Substitutions in a nanobody against a Microbacterium SRPBCC domain-containing protein

The starting design is a nanobody (VHH) that sits against an SRPBCC domain-containing protein from Microbacterium, mainly through its CDR2 loop. The target sequence may represent just one domain of that protein.

Target: MGELALHVVVAAHRDELWQDFVDMSLFAQWWWPFADTTYVADVREGGTYRFASESAGIGVHGSYLSVIDTHRLDFSWQWEDDDPVVPRPAPSTVRIAFTDADDATTSVEIVHEAASDELESLRQGWEHCLQRLVARYV

Starting nanobody: EVQLVESGGGLVQAGGSLRLSCVASGITDGLNAMAWYRQPPGNERDWVATIIYFGSKQADSVKGRFTVSRDNAKNTLYLQMNSLEPEDTATYYCWDFEREIWGQGTLVTVSS

The two are predicted to dock like this:
């Protein structure tokens, strides 16, 4: 098991940026660009989520482990692809912390605990999704 | 507009290695949902490998020999091909799932 840590600063107030993660109509605008993606989420401790695109053959699902309004979003992570021959990765854990940075900006720290051989793929995926998030607030 | 250009193909002896590149121009948000395909002479285009957001996978015929990767700082997709066999001879294409475009292809010839 290993750990991936990423940090971005977004030009948005923390409560505004929080909505990009918990309101699926906003989340869908930045997560990934596949228009056929289904976004289902019950964003509360114990709630479940699933985001999946049939056209791309990918998805992710899990459960929210901690939801602290505007501050913390922790959830389990089960990656989905359409290759039934390859064993699915073990479930992993994501922890996201939101803190105020400079005026009108938010620091987002993401920690993803997963198997060590998955970390590079996870890093690249998070970096891309986060680039799309940051680009919303130029 | 957005274009994909493959390079790195050529003639190589069986057992050898090549690294293909696919450079994207006209993009600002990286290469996050990409695949390599190949078209052997006289045959249809076959899937080789995919790298898409948080995961990657390879076709069984190349598993353990080929590795797909990307460098988003350079807008470049790579295919590292090791232990090449004559059956790997093909024109190799990159595909961008997000933008639905193909590259123009780079020829790989593996001789015994």
């Amino acid at each position: 098991m290993g750990e991936l840590a990423l940090h971005v600063v977004v030009a948005a107030h923390r409560d505004e940026l929080w909505q990009d993660f918990v309101d699926m109509s906003l989340f869908a605008q930045w997560w990934w660009p596949f228009a056929d993606t289904t976004y289902v989420a019950d964003v509360r401790e114990g709630g479940t989520y699933r985001f999946a695109s049939e056209s791309a053959g990918i998805g992710v699902h899990g459960s929210y482990l901690s939801v602290i309004d505007t501050h913390r979003l922790d959830f389990s992570w089960q990656w989905e692809d359409d290759d039934p021959v390859v064993p699915r990765p073990a479930p992993s854990t994501v922890r996201i912390a939101f803190t105020d940075a400079d005026d009108a900006t938010t620091s987002v720290e993401i920690v993803h605990e997963a198997a060590s051989d998955e970390l590079e793929s996870l890093r690249q995926g998070w970096e891309h999704c986060l680039q799309r998030l940051v680009a919303r607030y130029v | 507009e957005v274009q994909l250009v493959e390079s790195g193909g050529g003639l190589v002896q069986a057992g050898g290695s090549l690294r293909l590149s696919c450079v994207a121009s006209g993009i600002t948000d990286g290469l996050n949902a990409m695949a390599w395909y190949r078209q052997p002479p006289g045959n249809e285009r076959d899937w080789v490998a995919t790298i898409i957001y948080f995961g990657s996978k390879q076709a069984d015929s190349v598993k353990g020999r080929f590795t797909v990767s990307r460098d988003n700082a350079k807008n470049t997709l790579y295919l590292q091909m090791n232990s090449l066999e004559p059956e790997d001879t093909a024109t190799y294409y990159c595909w961008d799932f997000e933008r639905e475009i193909w590259g123009q292809g780079t020829l790989v010839t593996v001789s015994s």

Residues are numbered sequentially along each chain, without an antibody numbering scheme. All structures and binding effects here are computed estimates that only experiments could confirm.

In the starting model, the nanobody's F54 lies among target W31, W77 and W79 and the helical residues L122, G125, W126 and C129. Beside it, binder Y53 rests on target W32, P33, F34, H128 and C129 and hydrogen-bonds to H128, while binder I52 meets target I58. Binder K57 forms a salt bridge with target D82. Outside CDR2, the nanobody's N32 in CDR1 hydrogen-bonds to target H128, its framework R70 hydrogen-bonds to target Q124, and its E98 in CDR3 leans on target F34. Each step makes one substitution in the running best, which at first is this design.

Step 1. A33I, in CDR1, leaves predicted binding about the same. The alanine only grazes target F34, whereas the larger isoleucine packs against the ring, and binder K63 picks up a contact with target V86. A branched hydrocarbon is a reasonable partner for phenylalanine, but the added contact brings no clear benefit, and A33 stays.

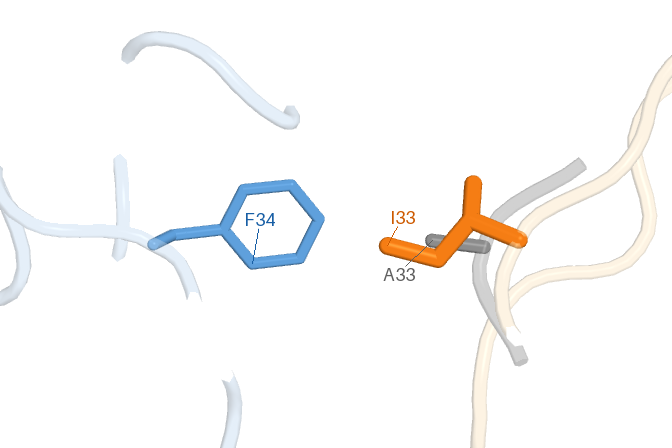
A33I beside target F34, with the old side chain in gray, the new one in orange and target residues in blue. Dashes in these pictures mark polar contacts in a single prediction; some don't hold up in repeat predictions, and the text doesn't count them.

Step 2. With F54Y, in CDR2, the nanobody is predicted to bind more weakly. The phenylalanine sits in a pocket lined by target W31, W77, W79, L122, G125, W126 and C129, but the tyrosine variant cannot be placed on the target with any certainty. The only chemical difference is a hydroxyl, so the pocket probably lacks either the room or a hydrogen-bonding partner for it. F54 is retained.

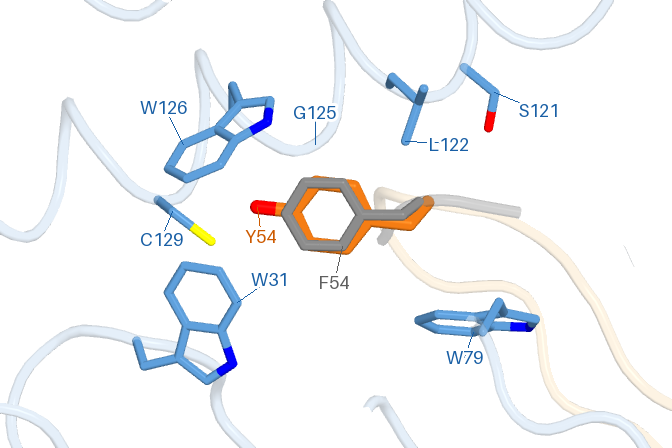
F54Y with target W31, W79 and the helical stretch from S121 to C129.

Step 3. N32T, in CDR1, makes no appreciable difference to predicted binding. Threonine still lies against target H128 but gives up the asparagine's hydrogen bond to it, and binder E98 loses touch with target F34. That hydrogen bond therefore seems to be worth little, perhaps because water can satisfy the same groups. The running best is unchanged.

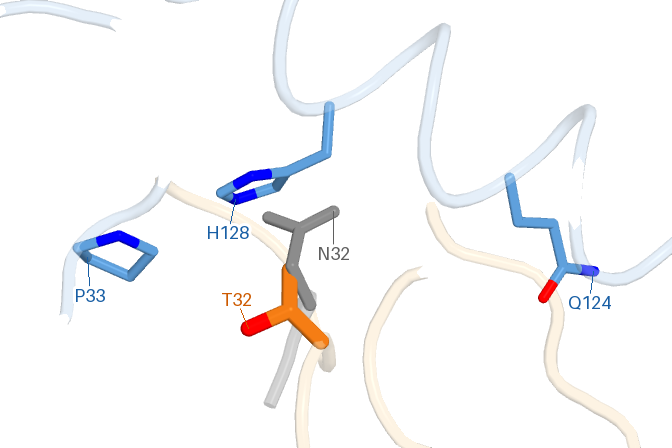
N32T near target P33, Q124 and H128.

Step 4. The F54V variant is predicted to bind more weakly than the running best. The model no longer settles on a reliable arrangement of the two proteins, so there are no new contacts to compare with those of the ring. Valine is hydrophobic but short, and would presumably leave much of the space between the target's tryptophans and its helix empty. The substitution is dropped.

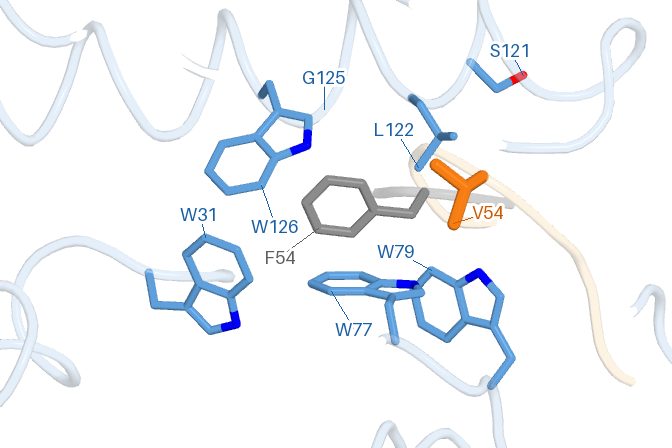
F54V among target W31, W77, W79, L122 and W126.

Step 5. After A33E, predicted binding is essentially unchanged. The alanine's light touch on target F34 gives way to a glutamate with no consistent partner. Binder R70 also loses its hydrogen bond to target Q124, and binder E98 its contact with F34. Since position 33 accepts both a hydrophobic and a charged replacement, it appears to matter little in this pose. Alanine remains.

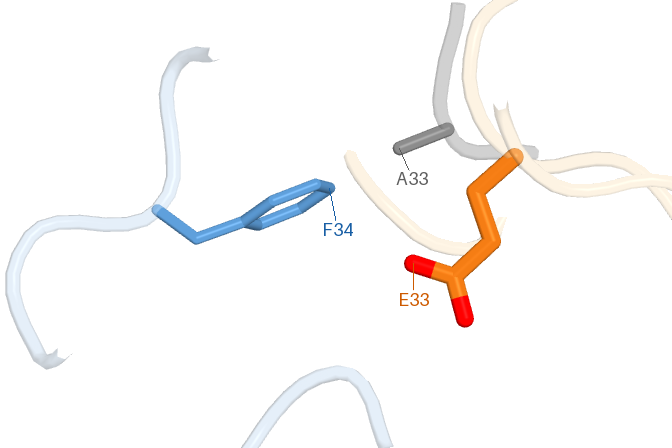
A33E next to target F34.

Step 6. G55N, in CDR2, is predicted to bind about as well as the running best. The glycine merely brushes target W79 and S121, while asparagine lies against W79. In addition, the backbone of binder F54 hydrogen-bonds to target S121, and binder K57 reaches target D83. There is evidently room for a side chain here, but filling it earns nothing clear, and G55 is kept.

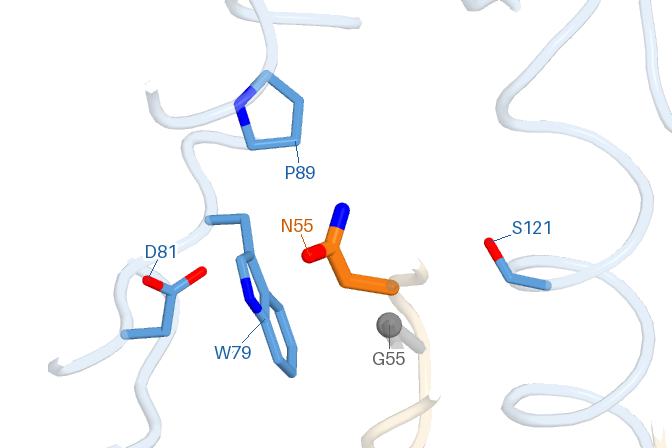
G55N with target W79, D81, P89 and S121.

Step 7. Weaker binding is predicted for F54E. The ring's packing against the target's tryptophans and helix is replaced by no dependable binding mode. A carboxylate in this largely nonpolar pocket would have to shed its water with no positive charge in the lining to compensate, which probably adds to the cost of removing the ring. The running best keeps F54.

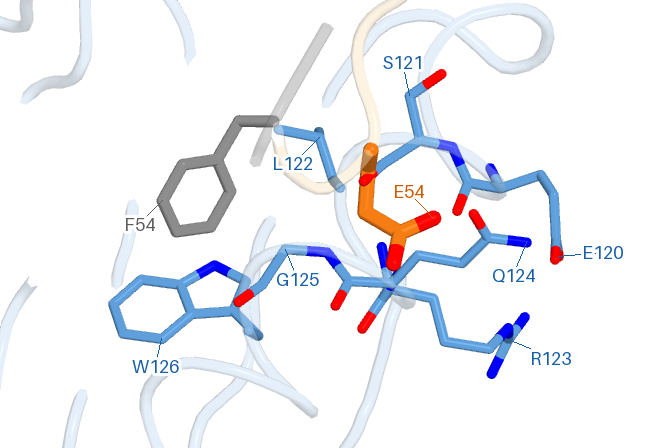
F54E, with the variant laid onto the earlier design's pose, beside target residues E120 to W126.

Step 8. F54R is likewise predicted to bind more weakly. Here too, the well-defined seat of the phenylalanine gives way to an uncertain placement of the nanobody. Arginine can stack on tryptophan, but it is long, flexible and charged, and seems a poor match for a pocket that suits a compact nonpolar ring. It is not carried forward.

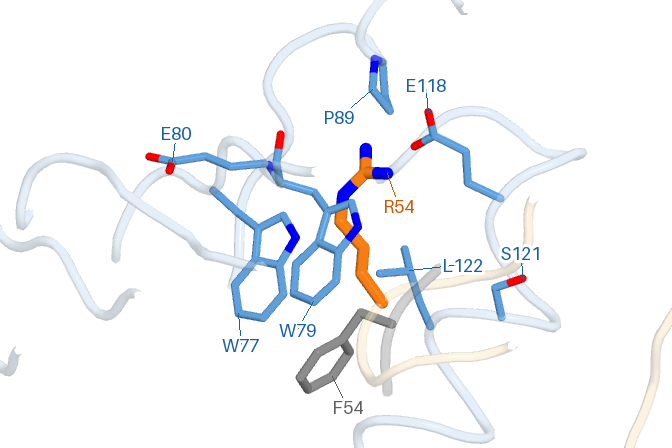
F54R, with the variant laid onto the earlier design's pose, near target W77, W79, E80, E118 and L122.

Step 9. D29N, in CDR1, has no real effect on predicted binding. The aspartate makes only glancing contact with target H128, and the asparagine is similarly tentative with H128 and Q131. Removing the charge while keeping the shape changes little, as one might expect at the edge of an interface. D29 stays.

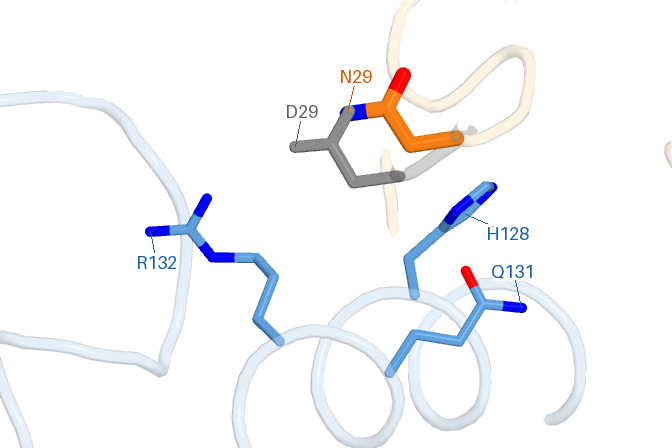
D29N near target H128, Q131 and R132.

Step 10. Predicted binding holds level with G55L. Leucine extends beyond the glycine's reach to pack on target W79 and P89, both suitable nonpolar partners, and the backbone of binder S56 gains a hydrogen bond to target S121. Meanwhile, binder N32 loses its packing on target H128, and binder R70 its hydrogen bond to target Q124. The gains and losses may simply cancel, and the running best stands.

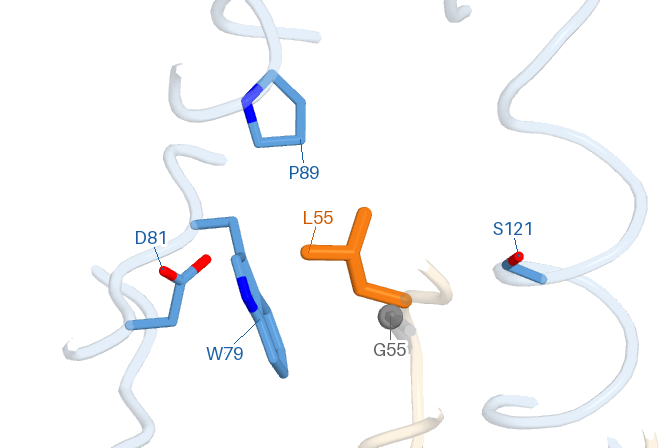
G55L alongside target W79, D81, P89 and S121.

Step 11. The nanobody carrying F54I is predicted to bind more weakly, and its position on the target is again poorly defined. Isoleucine is bulkier than valine and strongly hydrophobic, but it branches close to the backbone and has no flat face to offer the target's tryptophans. Taken together, the replacements at position 54 suggest that the pocket needs both the shape and the nonpolar character of phenylalanine, which is retained.

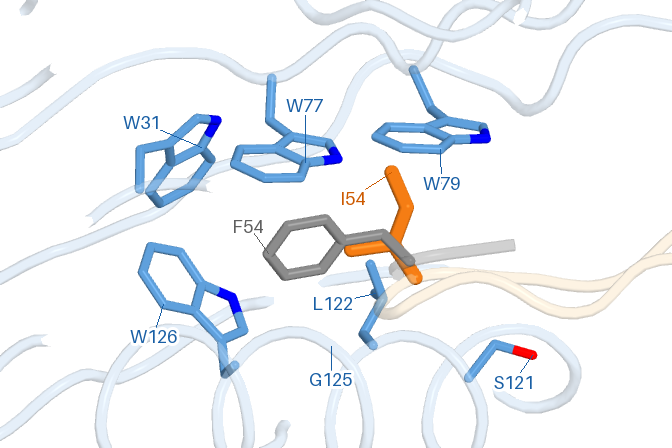
F54I, with the variant laid onto the earlier design's pose, among target W31, W77, W79, L122 and W126.

Step 12. S56F, in CDR2, neither strengthens nor weakens predicted binding to any clear degree. The serine just skims target S121, and the phenylalanine does little more with S121 and D81. These polar neighbors offer no obvious surface on which to bury a ring, so the extra bulk appears to go unused. S56 remains in the running best.

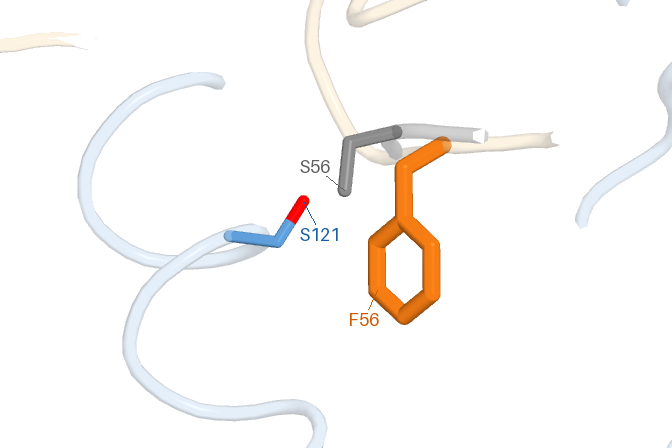
S56F beside target S121.

Step 13. For G55R, predicted binding is about the same as before. Where glycine hardly makes contact, arginine packs on target W79 and P89, forms a salt bridge with D81 and hydrogen-bonds to the backbone of P87. Binder K57 adds packing and a salt bridge with target D83, and the backbone of binder F54 bonds to target S121. The contacts alone do not explain the flat result, though desolvating and ordering a long charged side chain may offset them. Glycine is kept.

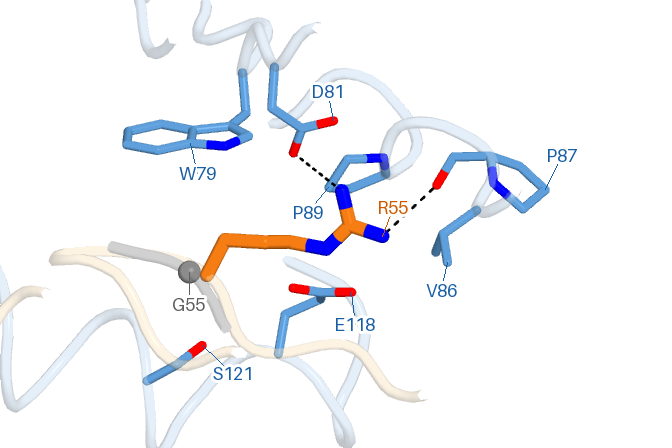
G55R with target W79, D81, P87, P89 and their neighbors.

Step 14. With N32F, in CDR1, the nanobody is predicted to bind far more tightly. The asparagine engaged only target H128, whereas the phenylalanine packs on target W32, P33, G125, H128 and C129, spanning a loop and the helix. The whole pose shifts. Binder Y53 leaves target W32 and P33, and binder F54 loses target L122. Framework W47 of the nanobody now rests on target A56 and G57, and binder T50 hydrogen-bonds to the backbone of that alanine.

The likely explanation is that a broad ring fills this mostly nonpolar patch, which neither asparagine nor threonine could span, and seats the nanobody so that more of its surface is used. The local and distant gains cannot be separated. This variant becomes the running best.

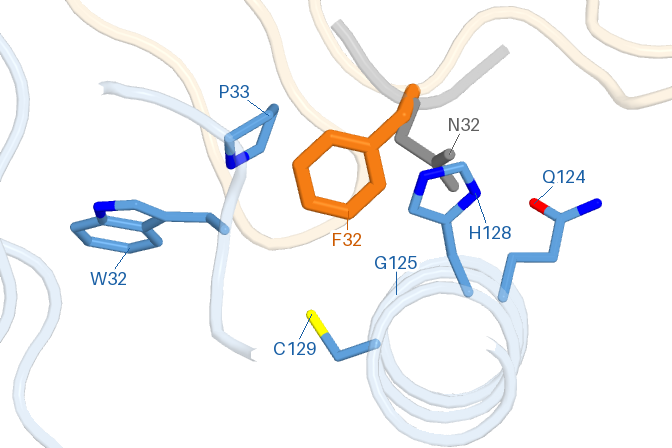
N32F with target W32, P33, Q124, G125, H128 and C129.

Step 15. F97W, in CDR3, is predicted to bind more tightly than the N32F design on which it is built. In the shifted pose, binder F97 already packs on target F34 and A56. Tryptophan keeps both and extends to target S55, while binder K63 gains a contact with target P84. The larger indole plausibly covers these loop residues more completely. W97 joins F32 in the running best.

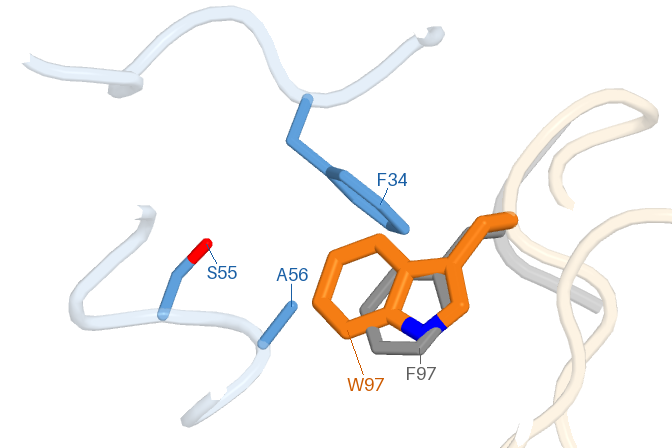
F97W against target F34, S55 and A56.

Step 16. Far weaker binding is predicted for Q58Y, in CDR2. Neither the glutamine nor the tyrosine holds a lasting contact with the target, yet the pose moves. Binder F32 loses target W32 and C129, binder Y53 moves onto target W32, P33 and C129, and binder W47 comes away from target A56. This looks like a partial reversal of the seating gained with N32F. Contacts at position 58 do not explain it, so the bulky ring may act indirectly. Q58 is retained.

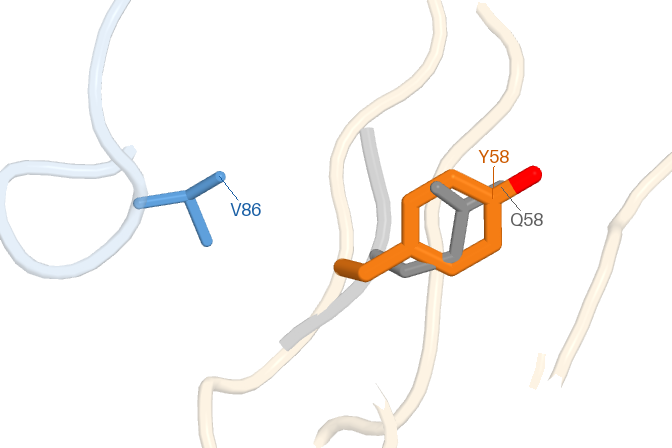
Q58Y near target V86, with the old binder laid onto the new pose.

Step 17. S56K, in CDR2, is predicted to bind more tightly than the running best. Serine and lysine make the same backbone hydrogen bond to target W79, so the visible gains lie elsewhere: the backbone of binder Y53 bonds to target S121, and binder Q58 bonds to target D83. The lysine forms no salt bridge of its own. Its charge may suit the nearby acidic loop, target E80 to D83, or it may subtly adjust CDR2, but the contacts do not settle the cause. K56 is carried forward.

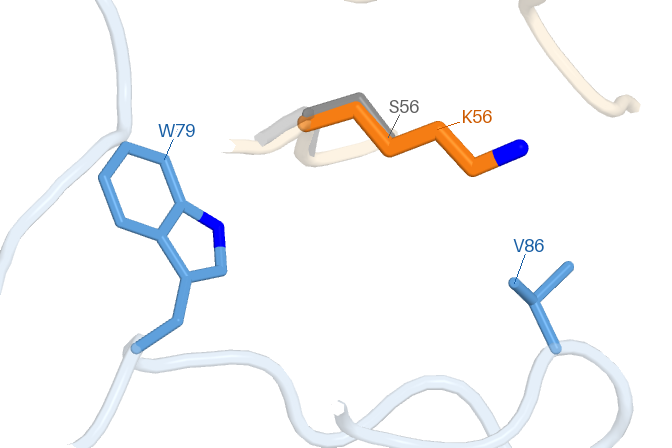
S56K with target W79 and V86.

The best design overall combines N32F, F97W and S56K. It has a confidently modelled interface and is predicted to bind far more tightly than the starting nanobody.

Final nanobody: EVQLVESGGGLVQAGGSLRLSCVASGITDGLFAMAWYRQPPGNERDWVATIIYFGKKQADSVKGRFTVSRDNAKNTLYLQMNSLEPEDTATYYCWDWEREIWGQGTLVTVSS

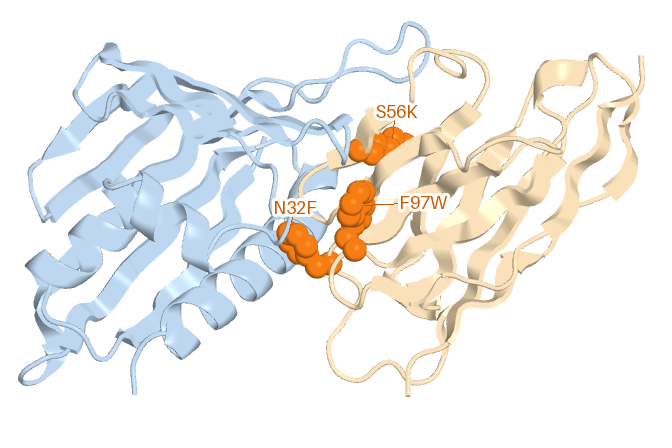
The final complex, with the target in pale blue, the nanobody in pale orange and the side chains that differ from the start as orange spheres.

For this target, the predictions favor a binder built around well-fitted aromatic side chains. Binder position 54 wants phenylalanine, in the pocket formed by target W31, W77, W79, G125, W126 and C129. Position 32 favors a second phenylalanine over a small polar residue, bridging target W32 and P33 to the helix around H128. Position 97 favors tryptophan over target F34, S55 and A56. Binder W47, T50 and I52 support this core along target A56 to I58, although they were not varied.

Around the core, the predictions favor lysine at binder position 56 and glutamine at 58, toward the target's acidic loop. In the final model, binder K57 and K63 pair with target D82, and binder E98 with target R132. Binder D60 sits close to the like-charged D82, a possible liability that remains untested.

The changes to avoid are smaller, branched, charged or hydroxyl-bearing replacements for binder F54, and tyrosine at position 58. In the starting pose, the substitutions tried at binder positions 29, 33 and 55, and phenylalanine at 56, bring no predicted gain, even when they add packing or a salt bridge.